Shaping a nanobody to a charged face of a FecR domain protein

The site on this target, a FecR domain-containing protein from Pseudomonadota, poses a problem of mixed chemistry. Its strands and neighbouring loops set acidic side chains and arginines among valines, an isoleucine and glycines. Covering such a surface displaces water from charged groups, so a binder has to offer them new partners while also fitting the nonpolar patches between them.

Target sequence: MLVAAMACVVAQPAMAEIGRIKNVTSGVEVIRDGRAIPARPGLKLEQGDVISTGTSGRVGITLADDSRMAMGPNSRITLDEFEYDRRRQTGRSVTSVNRGSLGVTSGNITRTGRDAMRVRTPTSTLGVRGTTFVVEVAE

Starting nanobody (VHH): DVQLQESGGGLVQAGGSLRLSCAASGSTSRLIIMGWWRQAPGKEREFVARISFYGYAKLADSVKGRFTISIDSAENTLALQMNRLKPEDTAVYYCFAVGDDTYWGQGTQVTVSS

A model of the two together, with the target as the first chain:
């Protein structure tokens, strides 16, 4: 008999700041812990933030390792996890593209290990190694 | 639309435990995060915990080490295990879910007596 296992994840402290919004149009919303936060240049981003763009929305993001991300219209991403320690050469970055498109230019985190930066879609997980690419999720 | 139904609230003595559940129904396929806020009498709502459907969790400092959040993504059921409860944990606990919009439940009362 298979018992449906509830995923029991050890809670980790939220990181204070993992990146910043560099540029943003109107029509962009950040949702933190279920609450909307005004998206503006310089907004400090935290682990778990959901960023959504409407039909005219665009946003650029720089993460603490100098990775850059860009969202076009009609998109939603979740910053699931980000840790980067240059001195110890450790890092882990997971970003989910829940809808729409995300352009990524990887930063220094990829030098900490081959699985350090990942981008997830509803159907797949992509490992990122020192590249610029675009992820697009239909519907 | 998504509908959220909380359960598991009640009265418990300090030091005791309760397990809250929140079942999501309706158009649930685009949900990405679920969690809990609470509101004590005369206070503003405060964040308690949230978890992504991939298992990435956050808990408020006031409940770390005592509460555990989990999610059954196959059944869209959120759980909050609350241990070592204190009178300060007394509140109405509201489930929320983030998908195309943010959705809220009606709340379930938790009362912790001395």
């Amino acid at each position: 008999m298979l018992v449906a296992a509830m995923a029991c994840v050890v809670a980790q402290p939220a990181m204070a700041e993992i990146g910043r919004i560099k540029n943003v149009t109107s029509g962009v919303e950040v949702i933190r812990d279920g609450r909307a936060i005004p998206a503006r240049p310089g907004l400090k981003l935290e682990q778990g933030d959901v960023i959504s763009t409407g039909t005219s929305g665009r946003v650029g993001i720089t993460l603490a390792d100098d990775s850059r991300m860009a969202m076009g219209p009609n998109s939603r991403i979740t910053l699931d996890e980000f840790e980067y320690d240059r001195r110890r050469q450790t890092g882990r970055s997971v970003t989910s593209v829940n809808r729409g498109s995300l352009g990524v230019t990887s930063g220094n985190i990829t030098r900490t290990g081959r699985d350090a930066m990942r981008v997830r879609t509803p159907t797949s997980t992509l490992g990122v190694r020192g590249t610029t690419f675009v992820v697009e999720v239909a519907e | 639309d998504v509908q959220l139904q909380e359960s598991g609230g009640g009265l418990v003595q300090a030091g005791g435990s309760l397990r809250l559940s929140c079942a999501a129904s309706g158009s649930t396929s685009r949900l990405i995060i679920m969690g809990w806020w609470r509101q004590a009498p005369g206070k503003e709502r405060e964040f308690v915990a949230r978890i992504s459907f991939y298992g990435y969790a956050k808990l408020a400092d006031s409940v770390k080490g005592r509460f555990t959040i989990s999610i059954d993504s196959a059944e869209n059921t959120l759980a909050l295990q609350m241990n070592r409860l204190k009178p300060e944990d007394t509140a109405v606990y509201y489930c929320f879910a983030v998908g195309d919009d943010t959705y809220w439940g009606q709340g379930t009362q938790v009362t912790v007596s001395s």

Numbering is sequential along each chain and follows no antibody scheme. All structures and binding changes here are computed, and none is measured in the lab. Each mutant is made from, and compared with, the best design so far, called the incumbent.

The first mutant changes Phe96 to Tyr in CDR3, and predicted binding worsens. Both rings lie against target Asp33 and Gly34, so the contacts do not explain the loss. The added hydroxyl gains no hydrogen bond to the target and may be costly to bury. Phe96 stays.

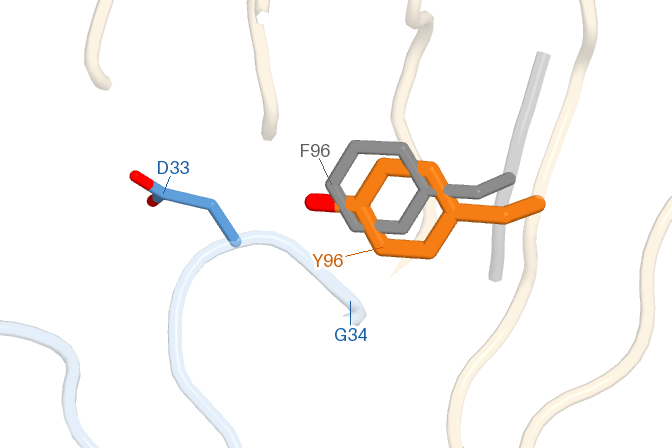
Phe96 to Tyr beside target Asp33 and Gly34, with the old side chain gray, the new one orange and target residues blue. In every panel, a dashed line is a polar contact in that particular model; some don't hold up in repeat predictions, and the text doesn't count them.

Applied to CDR2, Arg50 to Pro is predicted to be highly detrimental to binding. The arginine forms a salt bridge with target Asp33 and a hydrogen bond to the backbone of target Gln47, whereas the mutant cannot be placed reliably on the target. Proline can supply neither interaction and may also distort the binder's backbone. Arg50 is kept.

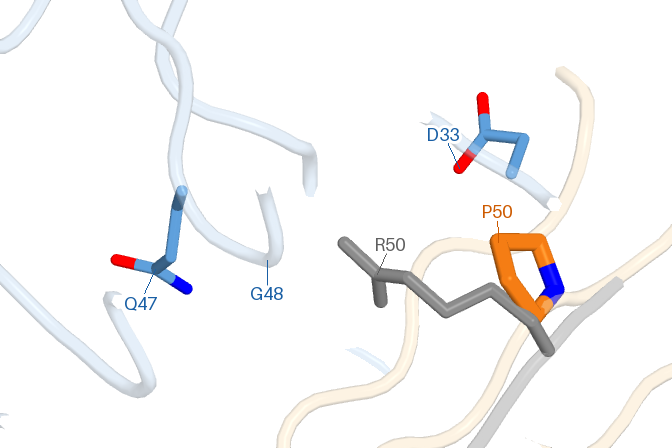
Arg50 to Pro, overlaid on the incumbent's pose, with target Asp33, Gln47 and Gly48.

Together, Tyr54 to Val, Tyr56 to Leu, Leu59 to Phe and Gly99 to Ala seem to diminish modelled affinity. In the incumbent, Tyr54 rests against target Arg120, Tyr56 covers target Asp80 and Glu81, and the Gly99 backbone hydrogen-bonds to target Arg76; Leu59 makes no lasting contact. The mutant's placement is uncertain. Losing the broad CDR2 rings is a plausible cause, but no replacement can be singled out, and all are dropped.

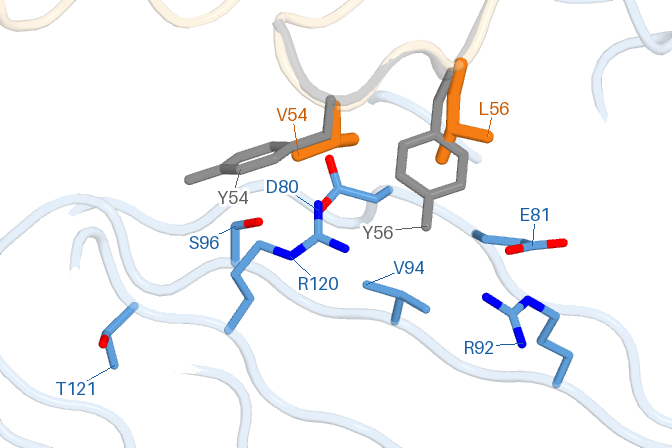
Tyr56 to Leu and Tyr54 to Val, overlaid on the incumbent's pose, near target Asp80, Glu81 and Arg120.

Following Ile33 to Met in CDR1, the target is expected to be bound far better. Either side chain only grazes target Gly48, Val50 and Thr78, but the neighbouring binder Ile32 now also leans against target Arg76. The flexible, unbranched methionine may let the loop settle more closely, although so small a contact change hardly accounts for the gain. This mutant becomes the incumbent.

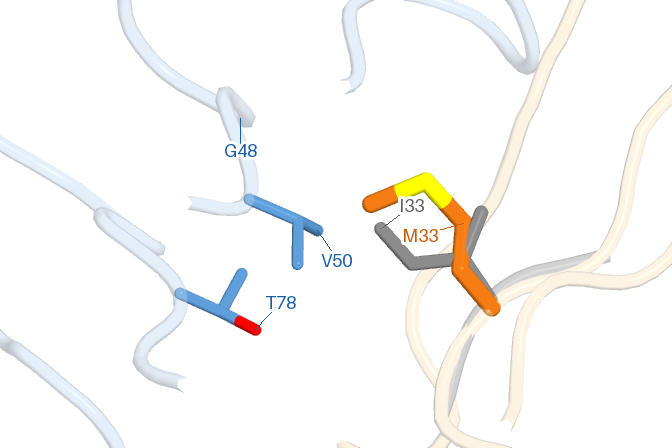
Ile33 to Met with target Gly48, Val50 and Thr78.

The next mutant, Phe53 to Tyr in CDR2, is classed as enhancing predicted affinity. Neither ring makes steady contact with the target, and binder Asp100 loses a backbone hydrogen bond to target Arg76, so the contacts offer no explanation. An indirect effect on the loop is possible. Tyr53 is carried forward.

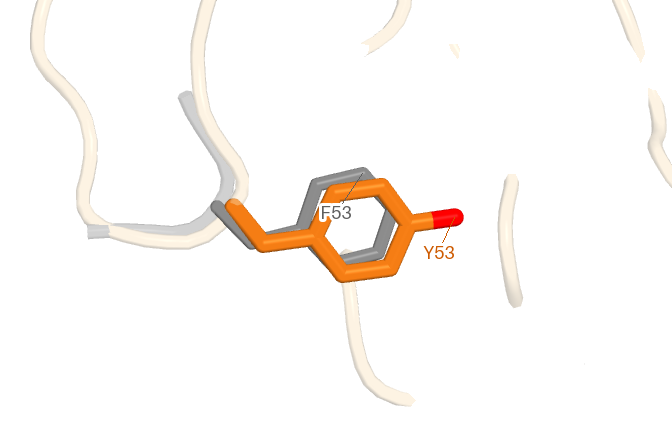
Phe53 to Tyr, with no target residue close enough to be drawn.

When Lys58 in CDR2 is changed to Tyr, computed binding worsens sharply. The lysine lies along target Asp33 and forms a salt bridge with it, while the tyrosine finds no stable partner. Binder Asp100 also loses its salt bridge to target Arg76. The likely lesson is that this aspartate wants a positive charge from position 58 as well as from binder Arg50. Lys58 stays.

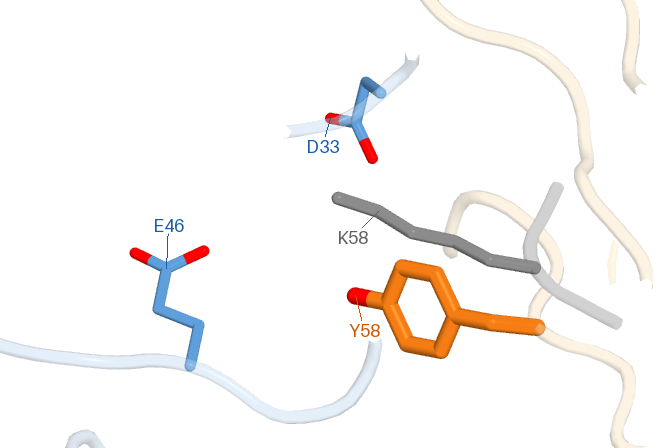
Lys58 to Tyr with target Asp33 and Glu46.

In CDR1, Arg30 to Ser is predicted to be roughly neutral for binding. The arginine forms a salt bridge with target Glu139 but sits near the like charges of target Arg76 and Arg99. Serine makes no persistent contact, so removing attraction and repulsion together may roughly cancel out. The incumbent keeps Arg30.

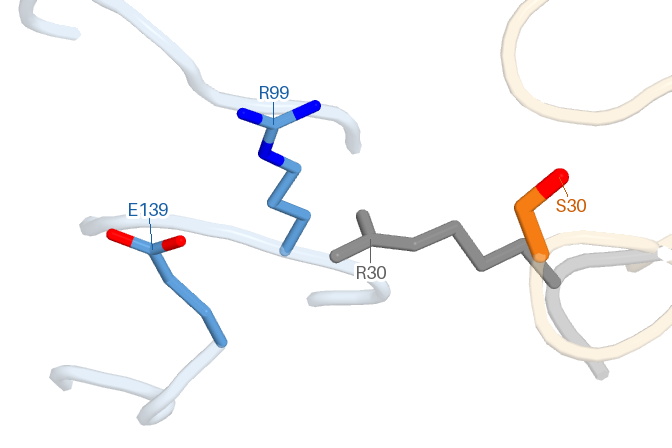
Arg30 to Ser with target Arg99 and Glu139.

The combination of Ile32 to Asp, Ser52 to Asn, Tyr56 to Phe and Lys58 to Ser appears to cut modelled affinity severely. In the incumbent, Ile32 meets target Val50, Arg76 and Asn98, Ser52 brushes target Asp80, Tyr56 hydrogen-bonds to target Arg120, and Lys58 pairs with target Asp33. No dependable binding arrangement emerges for the mutant. Losing the lysine's charge or placing a carboxylate beside the valine could each contribute, but the effects cannot be separated. None is adopted.

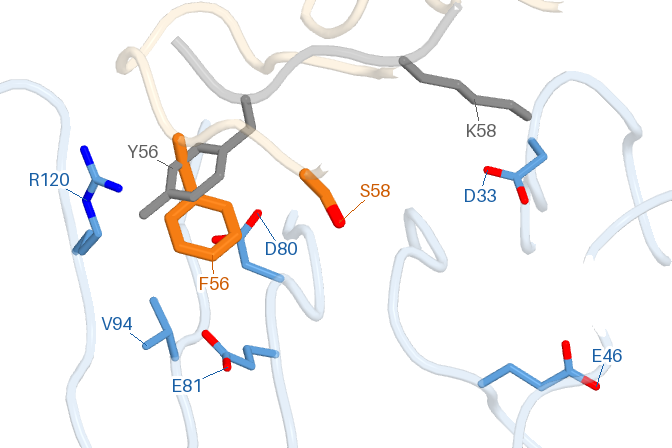
Tyr56 to Phe and Lys58 to Ser with target residues including Asp33, Asp80, Glu81 and Arg120.

After Ile32 to Tyr alone, the target is predicted to be bound far worse. The tyrosine touches the same target residues as the isoleucine, Val50, Arg76 and Asn98, so the partners do not reveal the cause. A large rigid ring may simply crowd this part of CDR1. Ile32 remains.

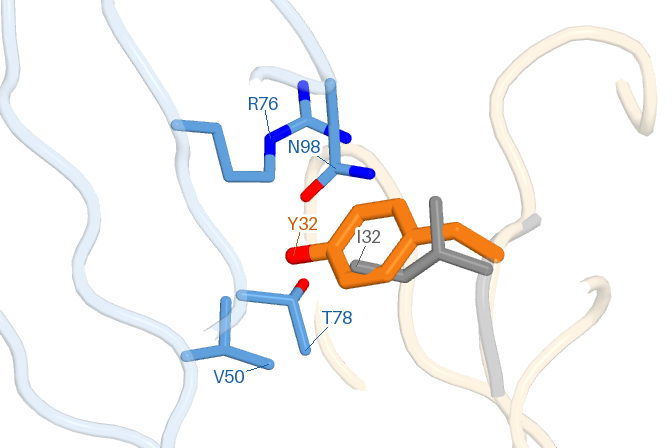
Ile32 to Tyr among target Val50, Arg76, Thr78 and Asn98.

Tyr56 to Arg in CDR2 falls in the strongly affinity-reducing class by prediction. Tyrosine covers target Asp80 and Glu81 and hydrogen-bonds to target Arg120. Arginine forms a salt bridge with Glu81, but gives up the other contacts and approaches the like charge of target Arg92. Binder Asp100 regains its backbone hydrogen bond to target Arg76, to no net benefit. With basic residues flanking the acidic pair, a neutral ring probably suits this patch better than a cation. Tyr56 stays.

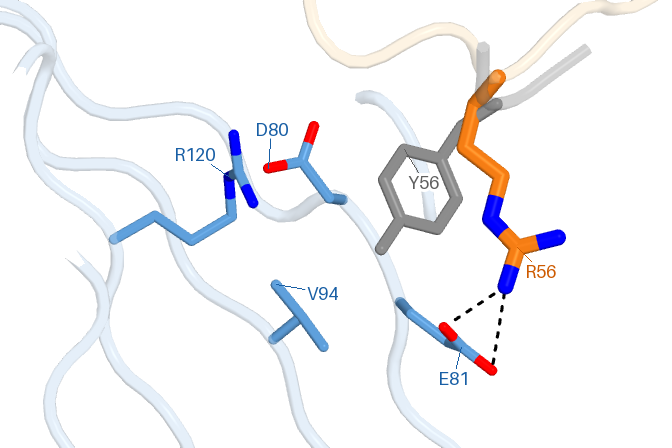
Tyr56 to Arg with target Asp80, Glu81, Val94 and Arg120.

With Thr102 changed to Leu in CDR3, predicted binding drops steeply. Both residues sit against target Gly34, leaving the result unexplained by contacts. Leucine may be too bulky for a close approach to the target's backbone, or may support the binder's loop less well. Thr102 is retained.

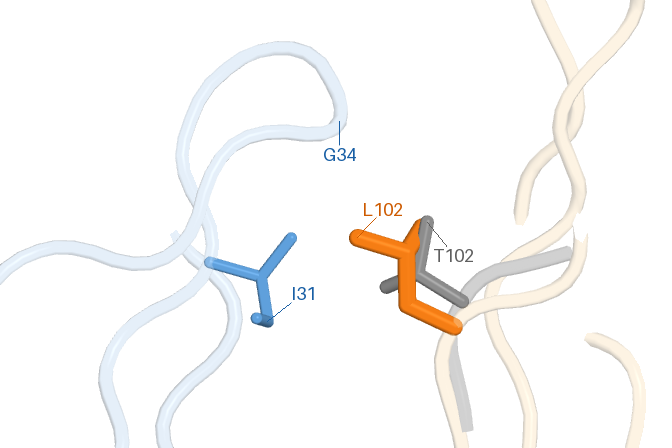
Thr102 to Leu with target Ile31 and Gly34.

Applied together, Arg30 to Ser, Ile32 to Ser, Gly99 to Tyr and Asp101 to Asn are predicted to benefit binding. Ser30 now hydrogen-bonds to target Arg76 through both backbone and side chain, where Arg30 brought a like charge. Ser32 keeps the isoleucine's contact with target Val50 and makes hydrogen bonds to target Arg76 and Asn98. The Tyr99 backbone also bonds to that arginine, which Gly99 only skimmed, while position 101 stays out of contact.

Elsewhere, binder Met33 settles against target Gly48 and Val50, and binder Ser52 bonds to target Asp80. Binder Lys58 loses its packing against target Asp33 but keeps the salt bridge, Val98 leaves target Ile31, and Asp100 loses its salt bridge to target Arg76. Surrounding that arginine with neutral partners may drive the gain, but credit belongs to the set, especially as Ser30 alone made little difference. All four replacements enter the incumbent.

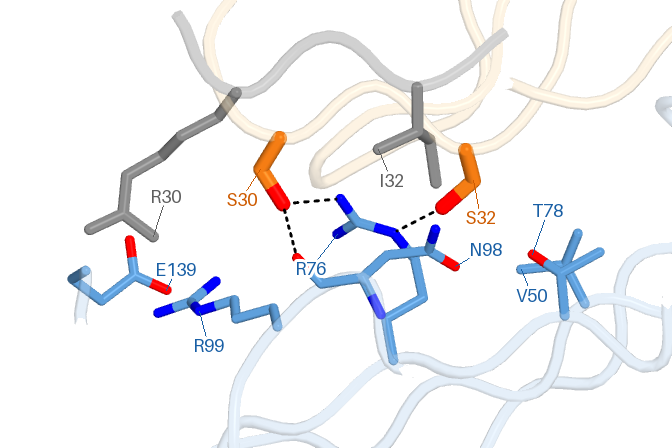
Ile32 to Ser and Arg30 to Ser with target residues including Val50, Arg76, Asn98 and Arg99.

Ser32 to Thr seems to weaken modelled affinity greatly. Threonine still touches target Val50 and bonds to target Arg76, but it presses against that arginine and target Asn98, and the hydrogen bond to Asn98 disappears. Binder Ser52 also loses its bond to target Asp80. Since the larger isoleucine was accommodated earlier, the extra methyl probably upsets this particular hydrogen-bonded arrangement more than it exceeds any fixed size limit. Ser32 stays.

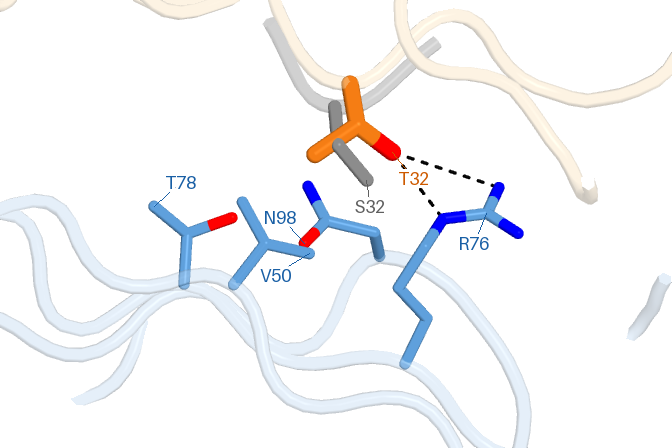
Ser32 to Thr among target Val50, Arg76, Thr78 and Asn98.

Following Ser30 to Leu, the target is expected to be bound worse than by the incumbent. The backbone hydrogen bond to target Arg76 survives, but the side-chain bond is traded for contact with target Arg99. A purely nonpolar group appears to be a poor match for these charged surroundings. Ser30 is kept.

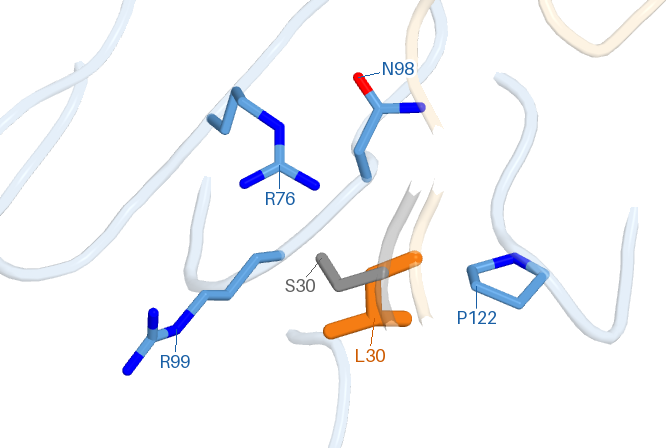
Ser30 to Leu with target Arg76, Asn98, Arg99 and Pro122.

For Tyr56 to His, the computed classification is affinity-reducing. Histidine still covers target Asp80 and Glu81 and adds a hydrogen bond to the glutamate, but it lacks the tyrosine's contact with target Val94. Binder Met33 draws away from target Val50, while binder Lys58 regains its packing against target Asp33. As with arginine here, a polar link to the glutamate apparently does not repay the lost coverage. Tyr56 remains.

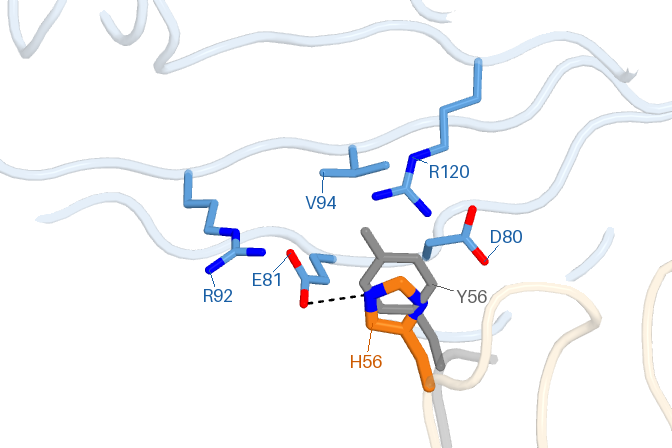
Tyr56 to His with target Asp80, Glu81, Arg92, Val94 and Arg120.

The next mutant carries Ser30 to Leu, Tyr54 to His, Phe96 to Val and Asp100 to Ala, and predicted binding worsens greatly. Its position on the target is unresolved. In the incumbent, Ser30 bonds to target Arg76, which Asp100 only brushes, and Phe96 covers target Asp33 and Gly34. Tyr54 lies against target Ser96 and Arg120 and bonds to the backbone of target Thr121. Leu30 is already unfavorable alone, and shrinking both aromatic residues may add to the loss. The set is discarded.

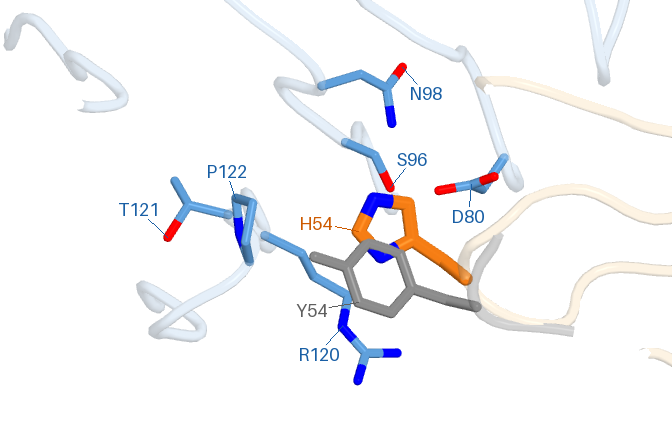
Tyr54 to His, overlaid on the incumbent's pose, near target Ser96, Arg120 and Thr121.

Applied to the incumbent, Ser30 to Arg is predicted to leave binding about the same. The backbone bond to target Arg76 persists, and in place of the serine's side-chain bond the arginine reaches the backbone of target Ala138 and Glu139. Binder Asp100 gains salt bridges to target Arg76 and Arg99. Unlike leucine, both serine and arginine can find polar partners here, which may be why they fare alike. Ser30 stays.

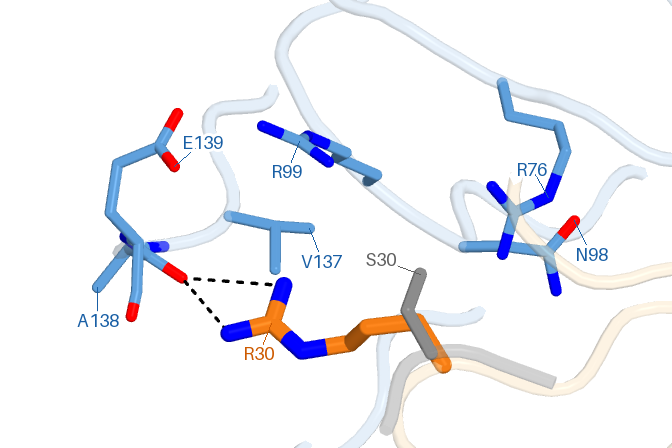
Ser30 to Arg with target residues including Arg76, Arg99, Ala138 and Glu139.

Together, Met33 to Tyr, Tyr56 to Arg, Phe96 to Thr and Thr102 to Ser appear to lower modelled affinity drastically. The incumbent sets Met33 against target Gly48 and Val50, Tyr56 against target Asp80, Glu81 and Val94, Phe96 against target Asp33 and Gly34, and Thr102 against that same glycine. The mutant yields no trustworthy complex. Arg56 was strongly unfavorable alone in an earlier incumbent and may be so again, but the other replacements cannot be judged separately. None is kept.

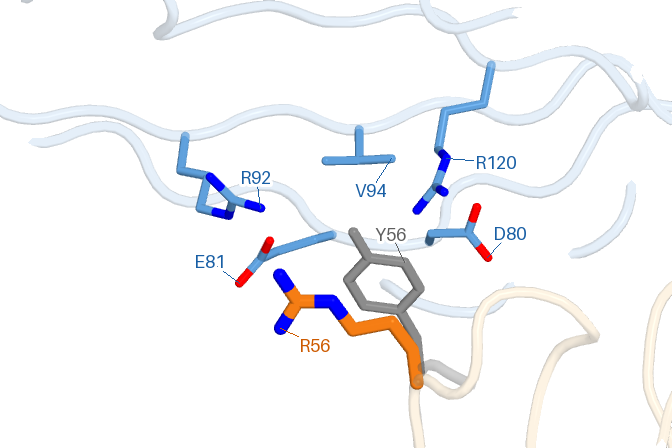
Tyr56 to Arg, overlaid on the incumbent's pose, with target Asp80, Glu81, Arg92, Val94 and Arg120.

The best design overall carries Arg30 to Ser, Ile32 to Ser, Ile33 to Met, Phe53 to Tyr, Gly99 to Tyr and Asp101 to Asn. It is predicted to bind far better than the start, with a confidently modelled interface.

Final nanobody: DVQLQESGGGLVQAGGSLRLSCAASGSTSSLSMMGWWRQAPGKEREFVARISYYGYAKLADSVKGRFTISIDSAENTLALQMNRLKPEDTAVYYCFAVYDNTYWGQGTQVTVSS

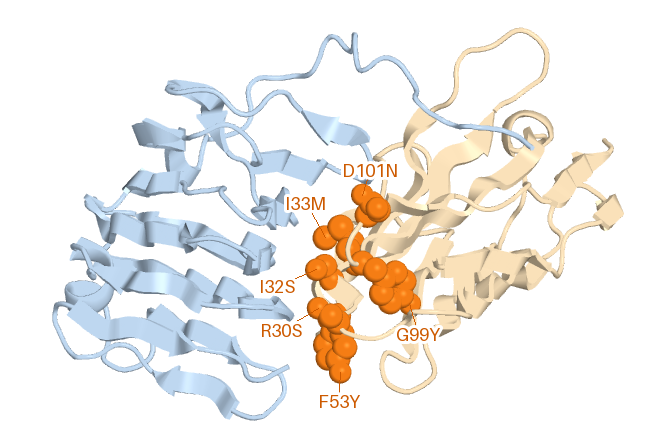
The whole final complex, with the target pale blue, the binder pale orange and side chains that differ from the start as orange spheres.

Against this target, the predictions favor positive charge at binder positions 50 and 58 to pair with target Asp33. Binder Trp37, Phe47 and Phe96 surround that aspartate, and Thr102 meets the adjacent glycine. Around target Arg76 and Asn98, they favor neutral hydrogen-bonding partners, supplied by binder Ser30, Ser32 and the backbone of Tyr99, although arginine serves about as well at position 30. Flexible, nonpolar methionine suits position 33, beside target Gly48 and Val50. In CDR2, tyrosine is the preferred cover at 56 for target Asp80, Glu81 and Val94, and also helps at 53 without direct contact. Binder Tyr54 lies against target Arg120, though it was never replaced alone.

The predictions argue against removing the charges at binder positions 50 and 58, and against tyrosine or threonine at 32, leucine at 30 or 102, tyrosine at 96, and arginine or histidine at 56. On this mixed surface, they favor side chains that suit all their target neighbours over those that gain a salt bridge or hydrogen bond at the expense of the surrounding fit.